# A minibinder against Ivy

The target is the inhibitor of vertebrate lysozyme (Ivy) from Rhizobiaceae.

Target sequence: MAGRRHRGWTVGAVLFGLGLSVLWPLASHAAEPVLSGNFLPAIVASSEPHRAALEALIKGRPGLPPWVRNMIRQPRYVALASTRVETGGVAMQLFTACEAGRCDESRISVLFSEDGKRAVARIVDRKLGEKLLGDPSAEELGALLR

Starting binder: MQKETFAVFPDDEVTMFIFVVQEDGLIILEAYPADDPENRKTKIIKAKEEKNKFKIMRIADKFVEEIEAE

Predicted starting complex, target first:
């Protein structure tokens, strides 16, 4: 999100005022998720630990779809709101994204610890197949498959 | 009970919020730029509930493509 942070609006800071305003109109439909931290592009933009962990998962790895290889610098994907999951009693956040224009052909799930120090991922691509990153445990893999 | 799915489409110029609401044989799509929430687009599709999150994401992705083609 470039150039718009606060010259016209600031997503995060105005921030909770904006969030509250959005909630008031939602009497007619579901509450909007808070933008910061709830979506993969948002957490990558706002959290250095999460960005660094994701970069470490994908940097220099062969066999990644180009949209995944470039996803930190040039995001071109649809992302779901994250969900909280527990893996072996540890709270983690599951983020899901798929390639823009090709969401039925290429997707990624990323599981982060809350502090961003642990990241594991599962990529499924119609051409390249499945790839697991970060050596997920059995419990973490179960979460990634959800 | 409504099933709601919230998605974003990041773009280097604009991030889109996309809401996919499923109820009573309808899929209701609403999207707007995060920095221009008054510019809302809506689409209603008559369809059975989709339970696979990746197929829901595909529906959201296609809606954004339609908006961008306008």

All structures, and all verdicts on whether binding rises, falls or holds, are computed rather than measured.

## The binder's helix

What affinity change should we expect from Glu30 to Gln with Met57 to Trp in the binder? A large predicted decrease. Met57, on the binder's helix, lies against target Val78, Leu80, Thr96, Ala97 and Cys98, while Glu30 has no lasting contact. The mutant cannot be placed reliably on the target, so crowding by tryptophan is only a guess. The starting design remains the running best.

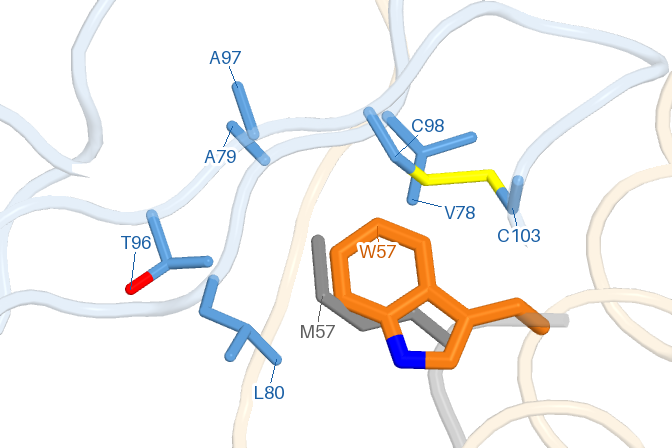
Met57 to Trp, with the old side chain gray, the new one orange, and target residues including Val78, Leu80 and Cys98 blue. These views use one predicted model apiece and draw its polar contacts as dashes; only those that persist from model to model count as bonds in the text.

Would Phe19 to Trp, Arg40 to Lys and Asp61 to Met strengthen the binder's grip? No, the modelled grip is far weaker. Of these positions, only 61 engages the target. Aspartate there hydrogen-bonds to the backbone of target Gly101 and touches Val78 and Cys103. Methionine keeps only Val78, suggesting that this target loop prefers a polar partner.

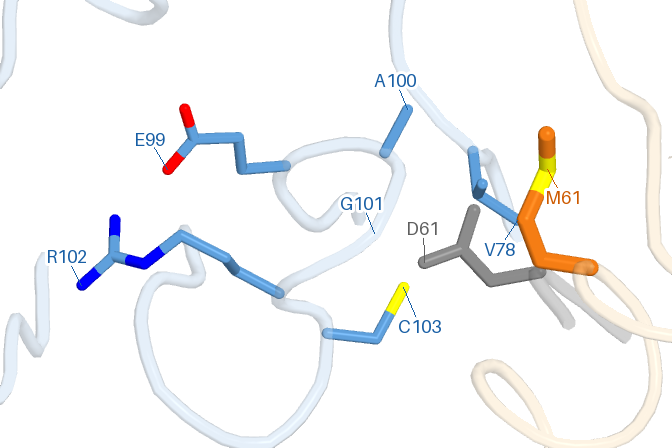
Asp61 to Met beside target Val78, Gly101 and Cys103.

Phe17 to Val, Arg40 to Asn and Asp61 to Ile: gain, loss or wash? A large predicted loss. Val17 gives up target Phe39, position 40 stays out of contact, and Ile61 has no side-chain oxygen to bond with target Gly101. The binder also shifts, loosening its Met57 and Arg58 contacts, so the blame may be shared.

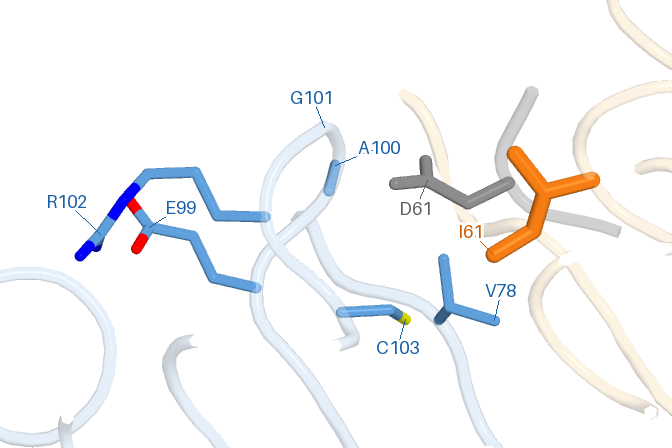
Asp61 to Ile beside target Val78, Gly101 and Cys103.

Should we expect Ala7 to Lys, Thr15 to Ile and Phe54 to Leu to boost binding? No, expect a decline. Neither Lys7 nor Ile15 holds the target. Phe54 spans target Thr96 and Arg107, whereas leucine reaches only Arg107, perhaps for want of a broad ring. The shifted binder gains a salt bridge from its Glu68 to target Arg76, apparently too little compensation.

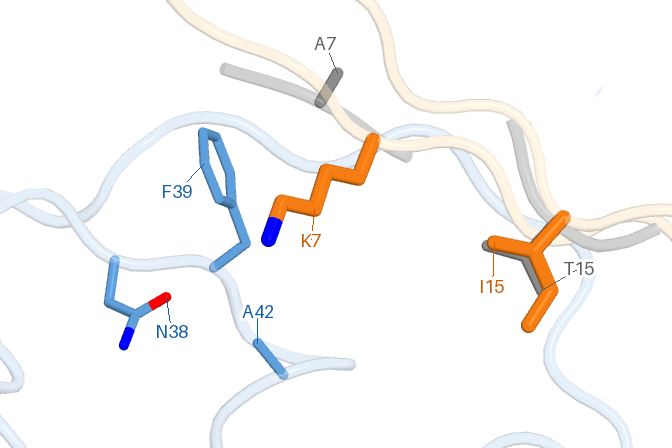
Ala7 to Lys and Thr15 to Ile with target Asn38, Phe39 and Ala42, the old binder overlaid on the new pose.

Are Asp12 to Tyr, Arg58 to Ile and Glu65 to Gln together beneficial, detrimental or neutral? Strongly beneficial, by prediction. Tyr12 reaches target Gln74, where aspartate had no stable partner. Ile58 gives up a salt bridge to target Asp104 but rests against both Cys103 and Asp104, and Gln65 settles onto target Gly101. Added packing plausibly outweighs the lost charge pair, though no substitution can be credited alone. All three carry forward into the new running best.

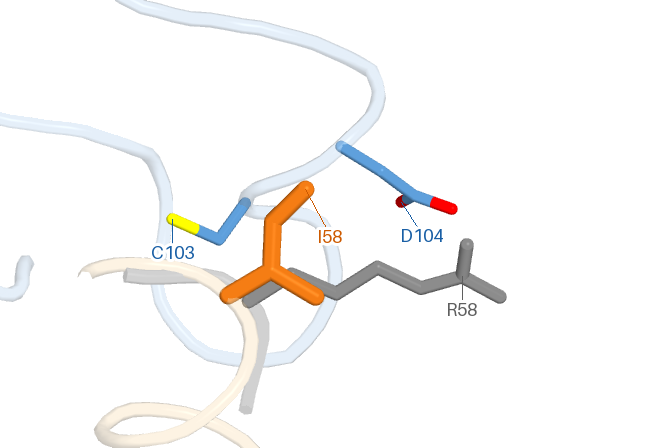
Arg58 to Ile beside target Cys103 and Asp104.

## The binder's first strand and adjoining loop

How should affinity respond to Ala7 to Tyr, Val8 to Phe and Met57 to Ser? With a predicted decrease. Tyr7 finds target Val78 and Phe8 finds target Pro41, but position 8 loses its backbone hydrogen bond to target Ala79. Small, polar Ser57 only grazes the surface methionine covered, and binder Lys53 loses its hydrogen bonds as the pose moves. The new rings seemingly cannot repay those losses.

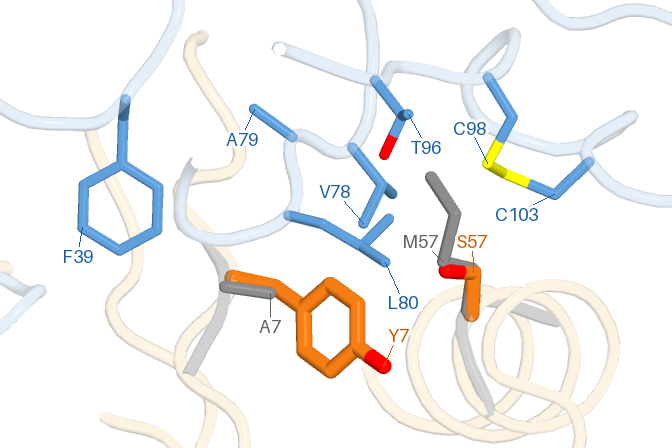
Met57 to Ser and Ala7 to Tyr with target Val78, Ala79, Leu80 and Cys98.

Would Pro10 to Phe with Glu30 to Ile tighten the grip? Yes, the computed grip is much stronger, and this mutant becomes the running best. Position 10 trades target Pro41, Pro75 and Tyr77 for Arg76. In the shifted pose, binder Phe9 meets target Phe39 and Ala79, and binder Asp11 forms a backbone hydrogen bond with target Pro75. Removing proline may let the strand pair better with the target's. Ile30 makes no steady contact, but an indirect contribution remains possible.

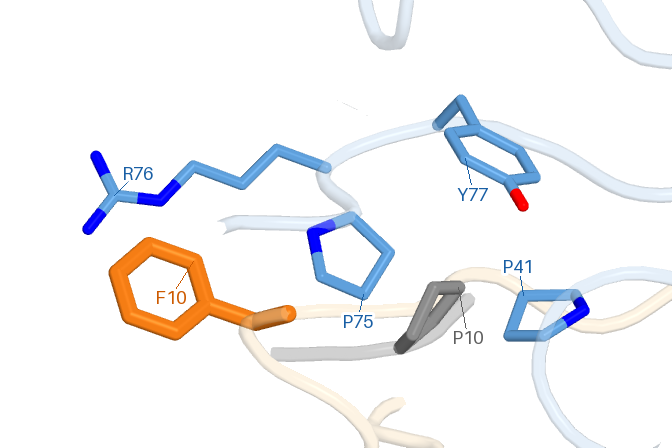
Pro10 to Phe with target Pro41, Pro75, Arg76 and Tyr77.

A quick check on Ala7 to Met with Phe10 to Gln: gain, loss or wash? A predicted wash, so neither is kept. Met7 touches target Ala79 and Leu80 but loses alanine's backbone bond, while Gln10 gains one with target Tyr77. The bond to target Ala81 passes from binder Thr5 to Phe6. The strand seems to slide into an equally good pairing, so position 10 need not always be aromatic.

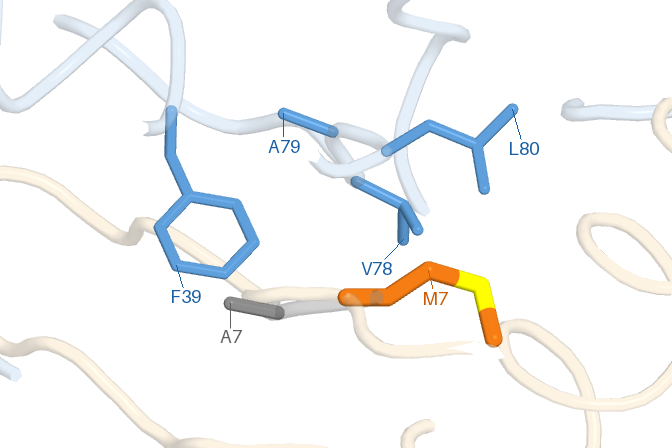
Ala7 to Met with target Phe39, Val78, Ala79 and Leu80.

Is a boost likely from Tyr12 to Gly with Lys55 to Glu? No, a decline is expected. In the running best, Tyr12 nestles among target Pro41, Val44, Ala45, Ile72 and Pro75, and hydrogen-bonds to the Ile72 backbone. Glycine offers just a backbone bond to Pro75. Position 55 is out of contact either way, making the vacated pocket the likelier cause.

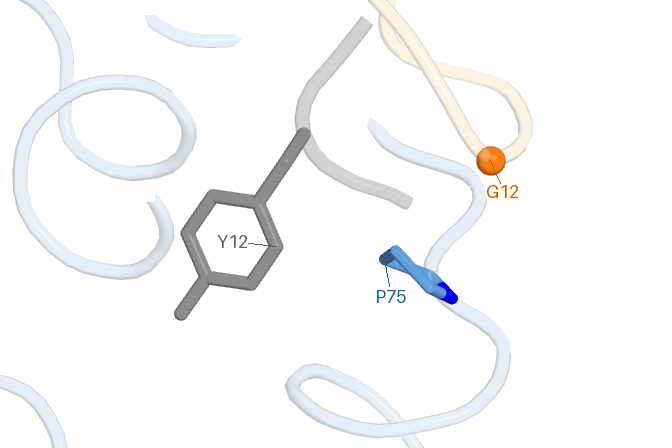
Tyr12 to Gly near target Pro75, the old binder overlaid on the new pose.

## The target's sheet and its rim

Which word fits Glu4 to Gly with Met57 to Arg: beneficial, detrimental or neutral? Severely detrimental, as modelled. Gly4 lets go of target Leu80. Arg57 hydrogen-bonds to target Thr96 and still touches Cys98, but it loses Leu80 and Ala97 and brings a positive charge close to target Arg107. Repulsion probably compounds the lost packing.

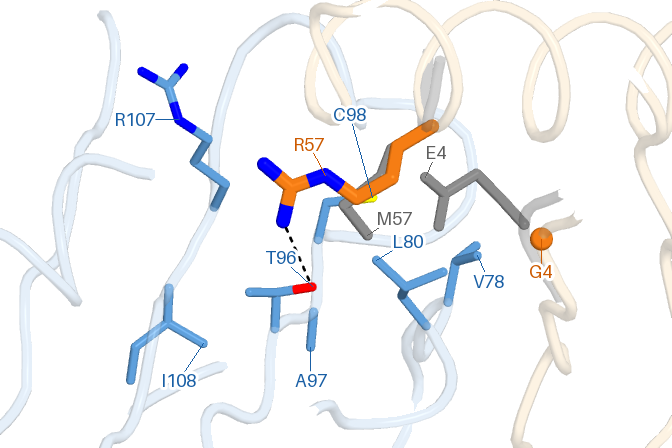
Met57 to Arg and Glu4 to Gly with target Leu80, Thr96, Cys98 and Arg107.

What is the expected affinity change for Phe10 to Asp, Tyr12 to Trp and Asp61 to Asn? A predicted decrease. Asp10 forms a salt bridge with target Arg76, but binder Asp11 loses its own. Trp12 retains most of tyrosine's pocket. In the running best, Asp61 hydrogen-bonds to the backbone of target Gly101, Arg102 and Cys103, whereas asparagine merely touches Cys103. A carboxylate may suit this loop because both its oxygens can accept bonds from backbone NH groups.

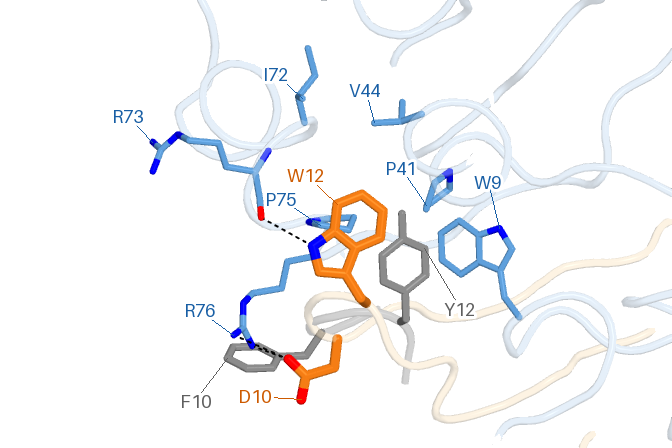
Tyr12 to Trp and Phe10 to Asp with target Pro41, Val44, Arg73, Pro75 and Arg76.

Would Ala7 to Glu with Phe54 to Asp give a firmer hold? No, the predicted hold is far weaker. Glu7 preserves alanine's contacts. Asp54 gains a salt bridge to target Arg107 but leaves Thr96, and binder Tyr12 and Lys53 each lose some packing. As with leucine earlier, the ring's coverage may be what is missing, although Glu7 could carry a cost the contacts do not show.

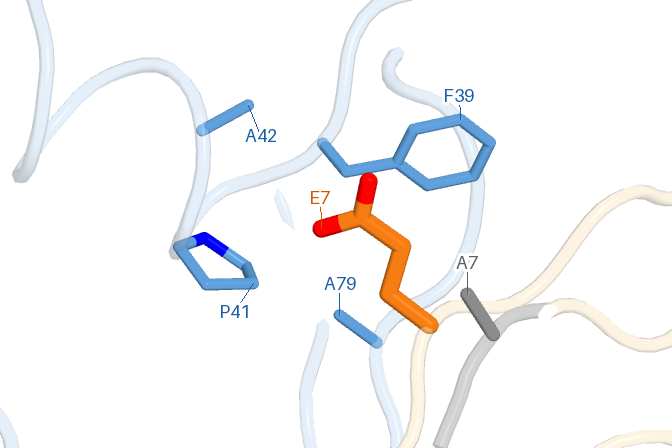
Ala7 to Glu with target Phe39, Pro41, Ala42 and Ala79.

Thr5 to Gly, Phe9 to Met and Met57 to Ser: gain, loss or wash? A heavy computed loss. Gly5 abandons target Phe39 and the backbone bond to Ala81. Phe9 lies against target Phe39, Pro41 and Ala79 and pairs its backbone with Tyr77, while Met9 reaches only Val78. Ser57 retains only target Leu80. Strand and helix appear to loosen together.

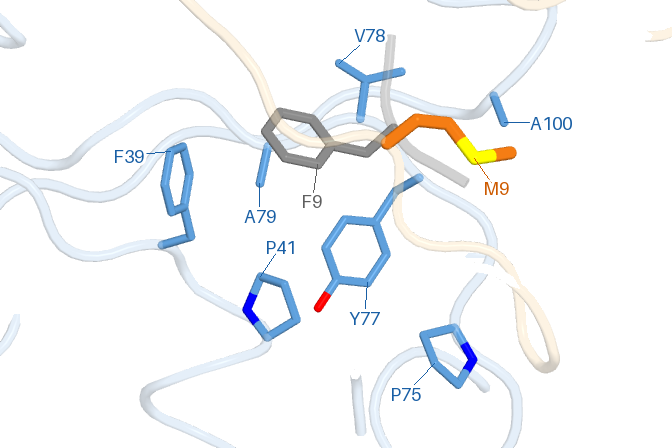
Phe9 to Met with target Phe39, Pro41, Tyr77, Val78 and Ala79.

Should Ala7 to Leu with Met57 to Val boost binding? No, expect a steep decline. Leu7 moves onto target Val78 and Leu80, and the backbone bond to target Ala79 passes to binder Val8. Val57 keeps only target Leu80. Since the Met7 mutant tolerated a similar slide, suspicion falls on Val57, which is hydrophobic but probably too short.

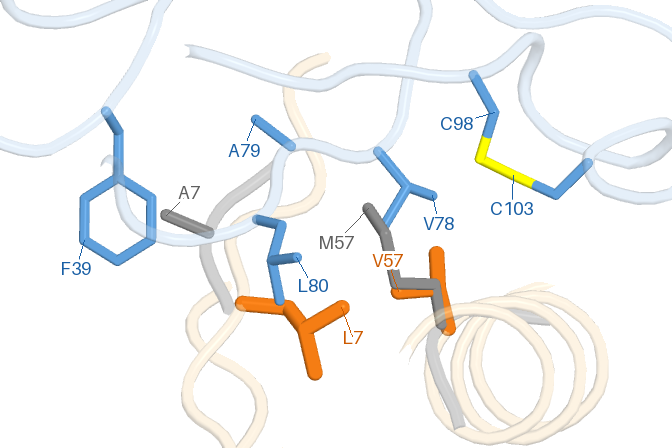
Met57 to Val and Ala7 to Leu with target Val78, Leu80 and Cys98, the old binder overlaid on the new pose.

## Around target Pro41 and Pro75

Would you call Glu4 to Phe, Phe10 to Glu and Tyr12 to Gly beneficial, detrimental or neutral? Highly detrimental, by prediction. Phe4 adds contact with target Val78, but Glu10 only brushes target Arg76 despite their opposite charges. Gly12 leaves the pocket altogether, and binder Asp11 loses its backbone bond to target Pro75. The binder's loop seems to have lost its anchor.

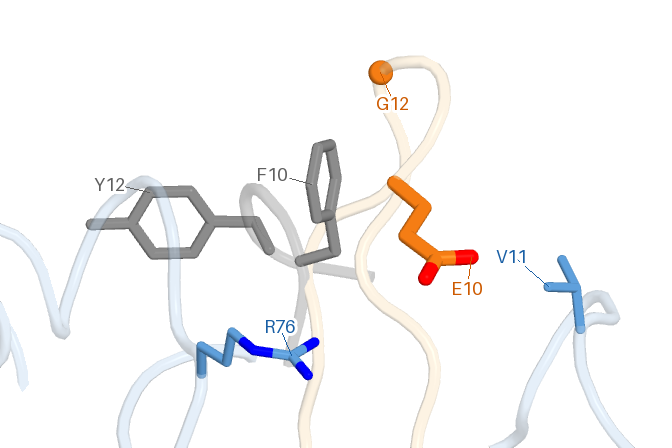
Tyr12 to Gly and Phe10 to Glu with target Val11 and Arg76, the old binder overlaid on the new pose.

What should happen to affinity with Phe9 to Ser and Ile58 to Leu? It is predicted to fall. Leu58 keeps isoleucine's partners, target Cys103 and Asp104. Ser9 only skims target Tyr77, and binder Phe10 and Tyr12 lose contacts too. The Phe9 ring may therefore help seat its neighbours.

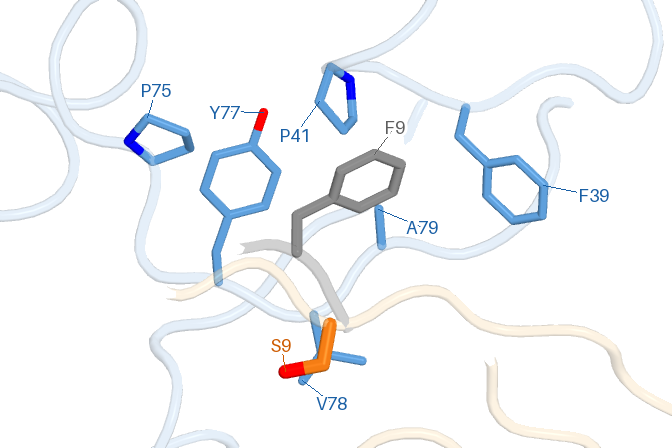
Phe9 to Ser with target Phe39, Pro41, Tyr77 and Ala79.

Would Val8 to Leu, Phe9 to Asp and Lys53 to Ala strengthen the grip? No, the modelled grip weakens greatly. Leu8 sits more closely on target Tyr77 and Val78. Asp9 keeps the backbone bond to target Tyr77 but exchanges Phe39, Pro41 and Ala79 for Pro75. Ala53 loses target Arg146 and scarcely reaches Leu80. Backbone pairing apparently cannot replace the missing side-chain packing.

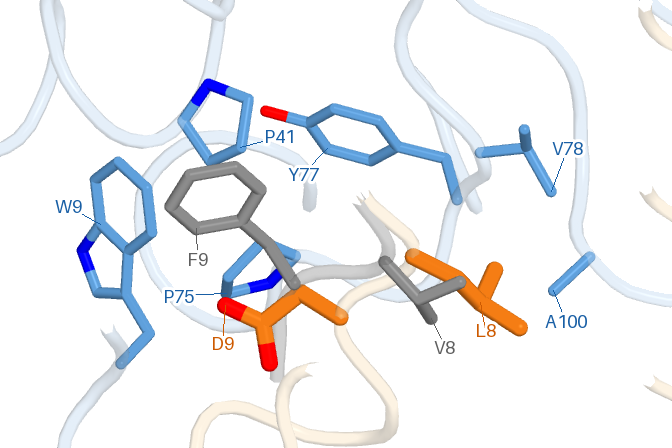
Phe9 to Asp and Val8 to Leu with target Pro41, Pro75, Tyr77 and Val78, the old binder overlaid on the new pose.

## What Ivy wants from a binder

The best design overall carries Pro10 to Phe, Asp12 to Tyr, Glu30 to Ile, Arg58 to Ile and Glu65 to Gln. It is predicted to bind far better than the start, with a confidently modelled interface.

Final binder: MQKETFAVFFDYEVTMFIFVVQEDGLIILIAYPADDPENRKTKIIKAKEEKNKFKIMIIADKFVQEIEAE

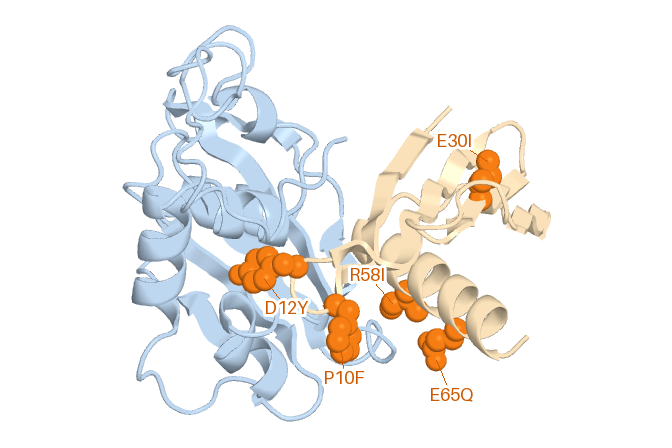
The final complex, with the target pale blue, the binder pale orange and side chains that differ from the start as orange spheres.

Every mutant combines substitutions, so preferences at single positions are inferences. The predictions favor a binder strand whose Thr5, Ala7 and Phe9 pair backbones with target Ala81, Ala79 and Tyr77. They favor phenylalanine at binder position 9, against target Phe39 and Pro41, and tyrosine at 12, in the pocket by target Val44 and Ile72. Binder position 10 appears to accept phenylalanine or, alongside Met7, glutamine.

On the binder's helix, they favor aromatic Phe54 across target Thr96 and Arg107, long, flexible Met57 between target Leu80 and Cys98, and the Asp61 carboxylate against the backbone of target Gly101 to Cys103. Uncharged Ile58 and Gln65 add packing along that same target loop.

The predictions argue against proline or acidic residues at binder position 10, glycine at 12, and removing the rings at 9 and 54. They also disfavor short, bulky or positively charged replacements for Met57 and uncharged replacements for Asp61.